# An antibody Fv against Coemansia LAMTOR5

A lone tyrosine, on a helix beside a run of acidic residues, marks this site on late endosomal/lysosomal adaptor and MAPK and MTOR activator 5 (LAMTOR5) from Coemansia.

Target: MDAEIAKAISSIYEEDEDVVGVVVVDSSGLCLATDGGIPEEAAGVIASIAAHSEPLLPAHPTQSADISPVVQIEAESLTITIRKTPVITLGIFKNKNKNVSDK

Starting Fv: VH: QVQLQQSGPRLVRPSQTLSLTCAISGDSDSSSVVFLSWIRQSPSRGLEWLGRTLSPSGRRNYYAVSVKSRITVNPDTSRNQFTLQLNSVTPEDTALYYCARRQIKLRSGPKTYYWGQGTLVTVSS VL: QSALTQPASVSGSPGQSITISCTGTSSDIGQFNSVSWYQQHPDKAPKVLLYDVSKRPSGVSSRFSGSKSGNTASLTISGLQAEDQADYHCSSFVGSKKEVFGGGTKLTVL

Here is the predicted structure of the unmutated complex.
């Protein structure tokens, strides 16, 4: 479990330079990890959003994580991507308004 | 408990490369995400973050704009170390250099963030 | 020039409480809760007092507390003691990329 969570977080940061924070949540809404200054209280909100989005799917929502929705929240300066797997729910926070020259 | 020990030359001539090594020892959680950083301190600029690498992968590094063209931070996982190289130094690079290790703790519990002892590097002819 | 603004010095008497401010922008302090505070005694490396605004590492006294409102973070030291005389720095982690520091505050215990 812990090694898999660490690998996921490392991959998130390596694959996208615009990621500014992550939250990892278990099936009960407990915060398993957070980085980038995201409050631990966000874990419950992220878990709730993921759970309430599942009935919107027209298919069989009791299937494996491959049919779980990905929720994307677009704000002015920030994008939040919420992805549920069979084991954990991920909240991925990305900057929107930075340009390449800032890097 | 994790400890960071720094080594490297304390006197470097202008235009040369400053090279420092930070050795990590003690009980570390290899299943965690680790940020390995270099920070320097001078009376004129205070604490100044220079750059970092991400362990265990080491593939995506970030550097301060002020030094980005001259700096490299490299992990050495086989020796449990990481290094700083700062090219083309000038007297303005004279400072007390620190390495630092920030570890994301999984589950509930405090994060860990440890600093090395510091290395005073003088750039002078 | 430091990215975050701190007062250059503060002072207090033993037993009193003092507060040190750390002001930045929405992009380094206001948007996320990743402020750290460091204590640095003369000729020593900085020691982490607080991370993520208000969380204390193991071994740090509960006399040290932290808060954030808008773009300003605050360190409060209650029950001042002589050994609290030191330099205090704030920082903020800006995502996974970088850490930005304040200019530091010299605390004098009278």
């Amino acid at each position: 479990m812990d090694a898999e969570i660490a690998k996921a977080i490392s991959s998130i940061y390596e694959e996208d330079e615009d990621v500014v924070g992550v939250v990892v949540v278990d099936s009960s809404g407990l915060c398993l990890a957070t980085d980038g200054g995201i409050p631990e209280e966000a874990a419950g909100v992220i878990a709730s959003i993921a759970a309430h989005s599942e009935p919107l799917l027209p298919a069989h929502p009791t299937q494996s994580a491959d049919i779980s929705p990905v929720v994307q929240i677009e704000a002015e300066s920030l994008t939040i991507t919420i992805r549920k797997t069979p084991v954990i729910t991920l909240g991925i926070f990305k900057n929107k308004n930075k340009n390449v020259s800032d890097k | 408990q994790v400890q960071l020990q720094q080594s490297g030359p304390r006197l470097v001539r202008p235009s040369q490369t400053l090279s420092l090594t930070c050795a990590i020892s003690g009980d570390s959680d290899s299943s965690s995400v680790v940020f390995l950083s270099w920070i320097r301190q001078s009376p004129s600029r205070g604490l100044e973050w220079l750059g970092r690498t991400l362990s265990p992968s080491g593939r995506r590094n970030y550097y301060a704009v002020s030094v980005k063209s001259r700096i490299t931070v490299n992990p050495d996982t086989s020796r449990n170390q990481f290094t700083l190289q700062l090219n083309s130094v000038t007297p303005e690079d004279t400072a007390l250099y620190y390495c630092a290790r920030r570890q994301i703790k999984l589950r509930s519990g405090p994060k860990t963030y440890y600093w090395g002892q510091g290395t005073l590097v003088t750039v002078s002819s | 020039q430091s990215a975050l603004t701190q007062p250059a010095s503060v002072s207090g008497s033993p037993g009193q409480s003092i507060t040190i401010s750390c002001t930045g922008t929405s992009s380094d302090i206001g948007q996320f809760n990743s402020v750290s505070w460091y204590q640095q005694h003369p000729d020593k490396a900085p020691k982490v007092l607080l991370y993520d605004v208000s969380k204390r590492p193991s071994g740090v006294s509960s006399r040290f507390s932290g808060s954030k409102s808008g773009n300003t973070a605050s360190l409060t030291i209650s029950g001042l003691q002589a050994e609290d005389q030191a330099d205090y720095h704030c920082s903020s982690f800006v995502g996974s990329k970088k850490e930005v520091f304040g200019g530091g505050t010299k605390l004098t215990v009278l």

All structures and outcomes here are computed, not measured. Numbering is sequential along each chain. Binder residues are labelled heavy-chain or light-chain, and the residues they contact are the target's. Each candidate modifies the baseline, the best design so far.

## Candidate 1

Problem: Heavy-chain Phe35 packs against Tyr13, and heavy-chain Arg60 hydrogen-bonds to Glu14's backbone and pairs with Glu17. What follows from swapping Phe35 to Met and Arg60 to Tyr?

Solution: The candidate ranks far worse and is dropped. No reliable pose emerges, so contacts cannot show which swap is responsible.

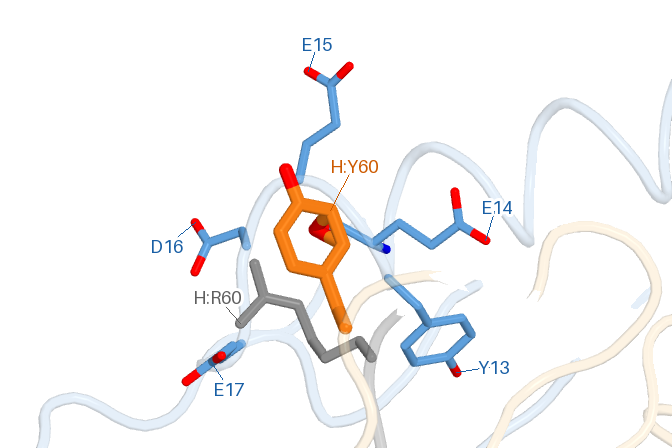
Heavy-chain Arg60 to Tyr near target Glu14 and Glu17, with the old side chain gray, the new orange and the target blue. These views use one predicted model apiece and draw its polar contacts as dashes; the text follows the consensus of the predictions, so the two can differ.

## Candidate 2

Problem: Heavy-chain Leu54 grazes the tyrosine's helix, light-chain Ser34 grazes Gly36 and Gly37, and light-chain Lys97 hydrogen-bonds to Glu17's backbone. How do Leu54 to Lys, Ser34 to Gln and Lys97 to Glu fare?

Solution: They are predicted to impair binding and are discarded. The pose shifts, and although light-chain Gln34 reaches Val20's backbone, light-chain Glu97 lies near Asp35. Repulsion between these acids may contribute.

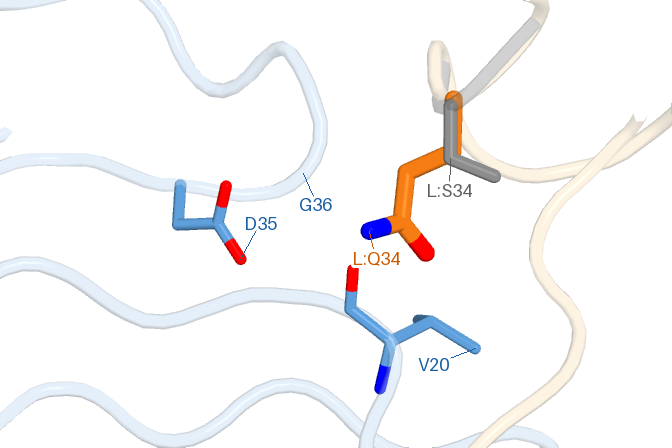
Light-chain Ser34 to Gln near target Val20 and Gly36, with the old binder overlaid on the new pose.

## Candidate 3

Problem: Heavy-chain Phe35 meets Tyr13, and light-chain Lys97 meets Glu17's backbone. What about Phe35 to Tyr with Lys97 to Asn?

Solution: The ranking hardly moves, and the baseline stays. Heavy-chain Tyr35 hydrogen-bonds to Asp35, perhaps offsetting lost packing, while light-chain Asn97 preserves the backbone bond.

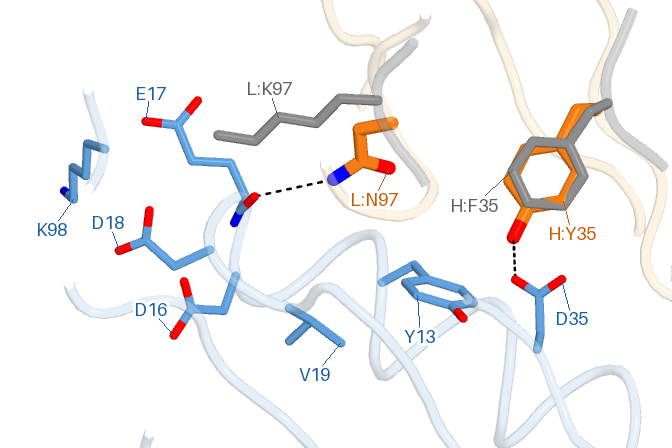
Light-chain Lys97 to Asn and heavy-chain Phe35 to Tyr near target Tyr13, Glu17 and Asp35.

## Candidate 4

Problem: Heavy-chain Ile104 rests on Asp35, while heavy-chain Leu54 and light-chain Ser34 only brush the target. What do Ile104 to Val, Leu54 to Ile and Ser34 to Gly do?

Solution: Predicted binding is essentially unchanged, and none is kept. Both conservative heavy-chain swaps retain their contacts, and light-chain Gly34 gives up only a marginal one.

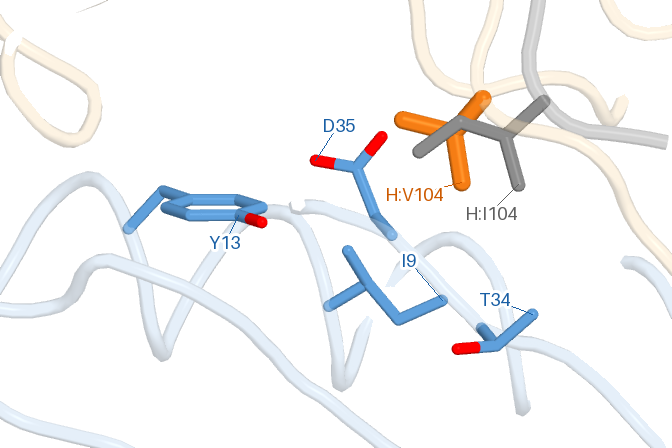
Heavy-chain Ile104 to Val near target Ile9 and Asp35.

## Candidate 5

Problem: Heavy-chain Leu54 skims Tyr13, heavy-chain Arg102 pairs with Asp35, and heavy-chain Leu106 touches Asp2 and Ile5. How do Leu54 to Phe, Arg102 to Trp and Leu106 to Pro rank?

Solution: They roughly tie with the baseline, which stands. Proline keeps both contacts, and the new phenylalanine's packing against Tyr13 may compensate for the lost salt bridge.

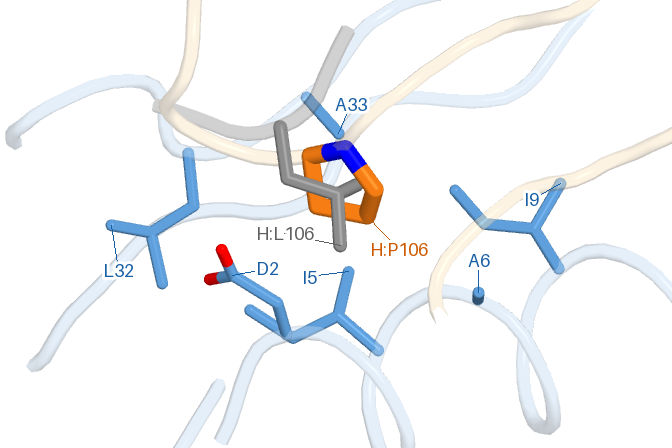
Heavy-chain Leu106 to Pro near target Asp2 and Ile5.

## Candidate 6

Problem: Heavy-chain Arg60, in CDR-H2, engages Glu14 and Glu17. What does Arg60 to Lys do alone?

Solution: The modelled interface holds steady, and the baseline stays. Lysine only packs against Glu14, so arginine's salt bridge and hydrogen bond appear dispensable.

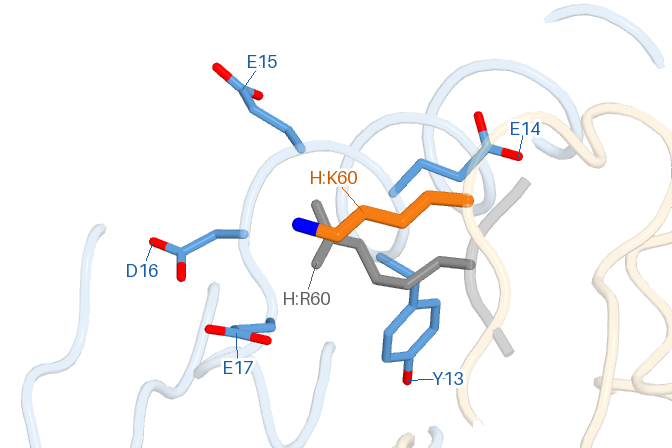
Heavy-chain Arg60 to Lys near target Glu14 and Glu17.

## Candidate 7

Problem: Light-chain Ser96, in CDR-L3, lies against Tyr13. What is the effect of Ser96 to Leu?

Solution: The swap is predicted to improve binding and enters the baseline. Leucine keeps the Tyr13 contact and adds a backbone hydrogen bond with Glu17, while light-chain Phe93 also reaches Tyr13. Better burial of that ring plausibly helps.

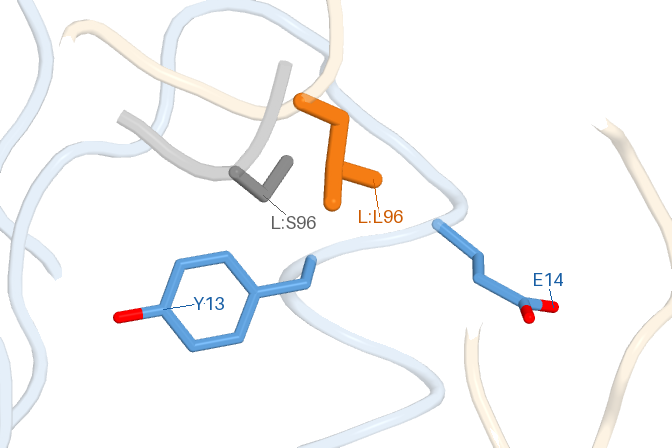
Light-chain Ser96 to Leu near target Tyr13 and Glu14, with the old binder overlaid on the new pose.

## Candidate 8

Problem: Heavy-chain Val33 sits against Ala6 and Ile9, and light-chain Leu96 against Tyr13. What happens with Val33 to Met and Leu96 to Lys?

Solution: The modelled interface deteriorates sharply, and both are dropped. Yet methionine additionally reaches Ser10 and Tyr13, and lysine trades Tyr13 for a Glu17 salt bridge. Heavy-chain Leu106 loses Ile5, hinting at disturbed helix packing, but the contacts do not explain so large a fall.

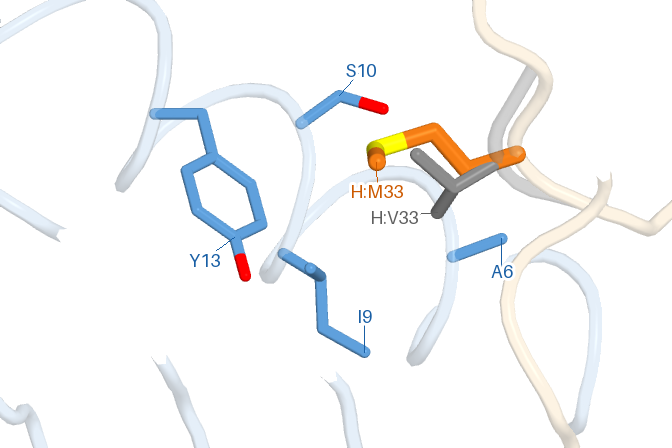
Heavy-chain Val33 to Met near target Ala6, Ile9, Ser10 and Tyr13.

## Candidate 9

Problem: Heavy-chain Ser108 has no stable contact, light-chain Asp52 hydrogen-bonds to Gly37's backbone, and light-chain Gly95 skims Glu17, Val19 and Val20. How do Ser108 to Met, Asp52 to Thr and Gly95 to Met fare?

Solution: The candidate ranks worse and is set aside. Both methionines find packing partners, but threonine loses Gly37 and the pose shifts. The added bulk may displace the binder.

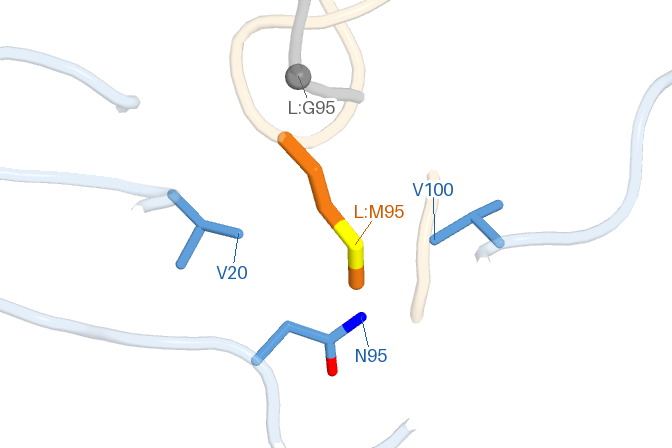
Light-chain Gly95 to Met near target Val20, Asn95 and Val100, with the old binder overlaid on the new pose.

## Candidate 10

Problem: Heavy-chain Ile104 touches Asp35, and light-chain Gln31 touches Ser77. What comes of Ile104 to Leu and Gln31 to Asn?

Solution: Predicted binding stays level, so neither is kept. Both contacts survive, and asparagine's new hydrogen bond to Ser77 may balance one lost between light-chain Leu96 and Glu17.

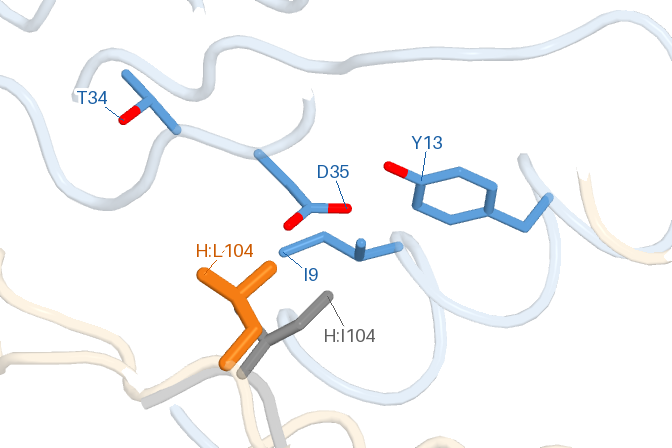
Heavy-chain Ile104 to Leu near target Ile9 and Asp35.

## Candidate 11

Problem: In CDR-H3, heavy-chain Leu106 meets Asp2 and Ile5, while heavy-chain Gly109 lacks a steady partner. What about Leu106 to Ile and Gly109 to His?

Solution: The modelled interface improves, and both carry forward. Isoleucine additionally reaches the nonpolar Ala6, Ile9 and Ala33, while histidine packs against Asp2 and hydrogen-bonds to it. Either could account for the gain.

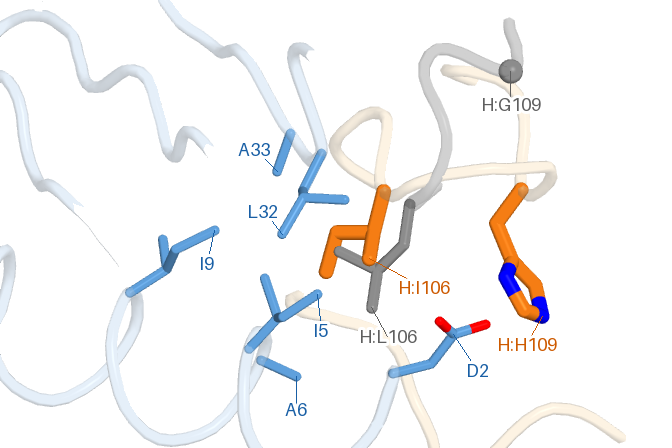
Heavy-chain Leu106 to Ile and Gly109 to His near target Asp2, Ile5 and Ile9.

## Candidate 12

Problem: Heavy-chain Ser32 brushes Ala6, heavy-chain Ser57 hydrogen-bonds to Glu14, and light-chain Asp52 to Gly37's backbone. How do Ser32 to Asp, Ser57 to Asn and Asp52 to Pro rank?

Solution: They rank about the same, leaving the baseline in place. Both hydrogen bonds disappear, but proline still rests on Gly37, and heavy-chain Leu54 settles against Ser10 and Glu14, possibly compensating.

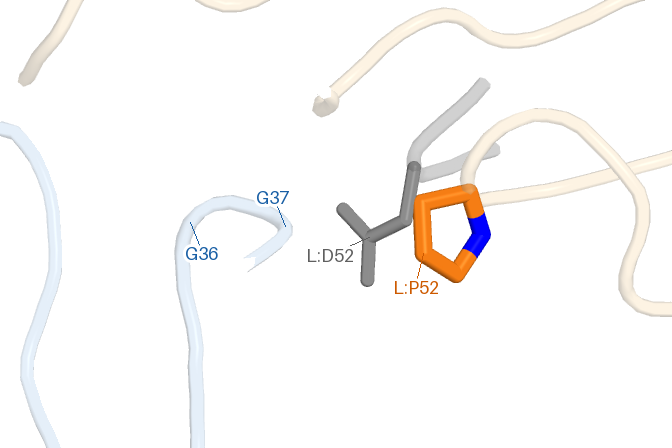
Light-chain Asp52 to Pro near target Gly36 and Gly37.

## Candidate 13

Problem: Heavy-chain Ile106 covers the patch around Ile5, light-chain Ser26 grazes Ser77, and light-chain Lys97 now pairs with Glu17. What follows from Ile106 to Leu, Ser26 to Ala and Lys97 to Asn?

Solution: Little changes in predicted binding, and the baseline remains. Alanine leaves Ser77, asparagine hydrogen-bonds to Glu17, and leucine keeps the patch except Ile9. This hints, without proof, that heavy-chain His109 mattered more in candidate 11.

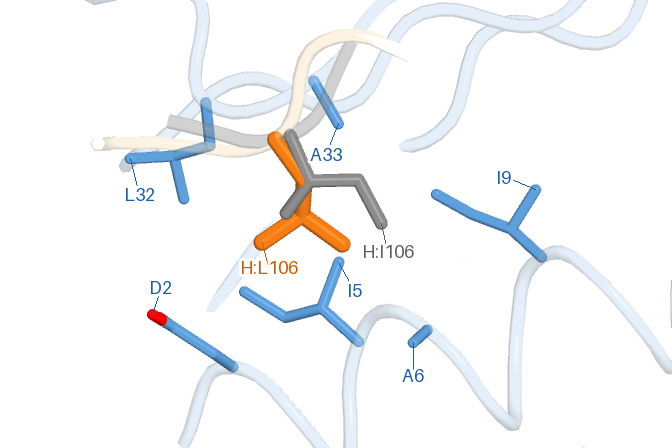
Heavy-chain Ile106 to Leu near target Ile5, Ile9 and Ala33.

## Candidate 14

Problem: Light-chain Ser34 touches Gly36, light-chain Leu96 packs against Tyr13 and Glu17, and light-chain Lys97 pairs with Glu17. What do Ser34 to Thr, Leu96 to Ser and Lys97 to Ser do?

Solution: The candidate ranks better and becomes the baseline. Threonine keeps Gly36, light-chain Ser97 lets go of the target, and light-chain Ser96 hydrogen-bonds to the backbones of Tyr13, Glu17 and Val19. Heavy-chain Arg52 and Tyr62 also gain bonds to the target's backbone. Two small neighbours may let CDR-L3 seat more closely, though no swap is isolated.

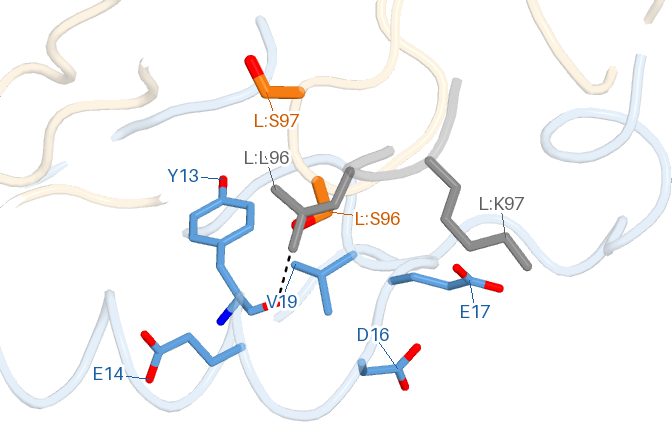
Light-chain Leu96 to Ser and Lys97 to Ser near target Tyr13, Glu17 and Val19.

## Candidate 15

Problem: Heavy-chain Thr112 makes no lasting contact, and light-chain Gly95 skims Glu17 through Val20. How do Thr112 to Ser and Gly95 to Ser fare?

Solution: The modelled interface is much as before, and neither is kept. Only light-chain Ser95 gains a contact, with Asp18, apparently too minor to matter.

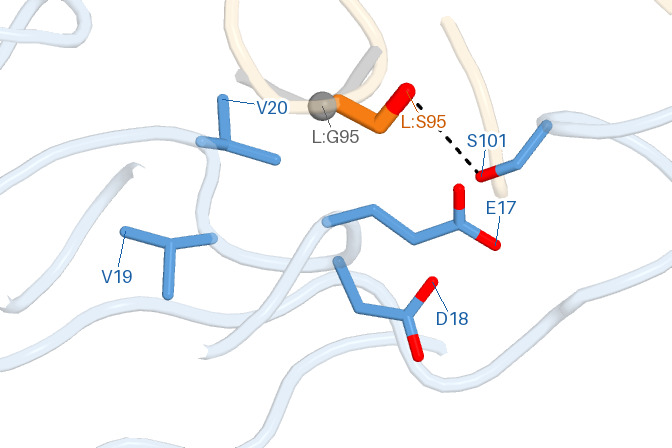
Light-chain Gly95 to Ser near target Glu17, Asp18 and Val19.

## What the target wants

Candidate 14 is the best overall, ranking far better than the start, with a confidently predicted interface. It carries heavy-chain Leu106 to Ile and Gly109 to His, plus light-chain Ser34 to Thr and Lys97 to Ser.

Final Fv: VH: QVQLQQSGPRLVRPSQTLSLTCAISGDSDSSSVVFLSWIRQSPSRGLEWLGRTLSPSGRRNYYAVSVKSRITVNPDTSRNQFTLQLNSVTPEDTALYYCARRQIKIRSHPKTYYWGQGTLVTVSS VL: QSALTQPASVSGSPGQSITISCTGTSSDIGQFNTVSWYQQHPDKAPKVLLYDVSKRPSGVSSRFSGSKSGNTASLTISGLQAEDQADYHCSSFVGSSKEVFGGGTKLTVL

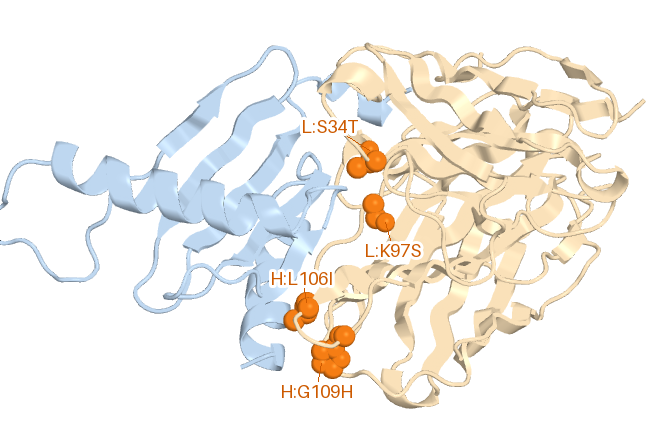
The final complex, with the target pale blue, the binder pale orange and side chains that differ from the start as orange spheres.

Along the target's first helix, the predictions favor compact nonpolar residues at heavy-chain 33, 104 and 106, and an aromatic at heavy-chain 35 beside Tyr13. Its acids take polar or basic partners: heavy-chain Arg107 and His109 at Asp2, and arginine or lysine at heavy-chain 60 beside Glu14. Individual salt bridges to Glu17 and Asp35 appear expendable.

Light-chain Phe32, never varied, covers Val20 and Leu78, and a small residue at light-chain 34 suits Gly36. Leucine at light-chain 96 helps beside light-chain Lys97, but the top design has serine at both positions and hydrogen-bonds to the target's backbone.

The warnings all come from combined swaps. The predictions disfavor an acid at light-chain 97, methionine at heavy-chain 35 with tyrosine at heavy-chain 60, methionine at heavy-chain 33 with lysine at light-chain 96, and bulk at heavy-chain 108 and light-chain 95 alongside threonine at light-chain 52.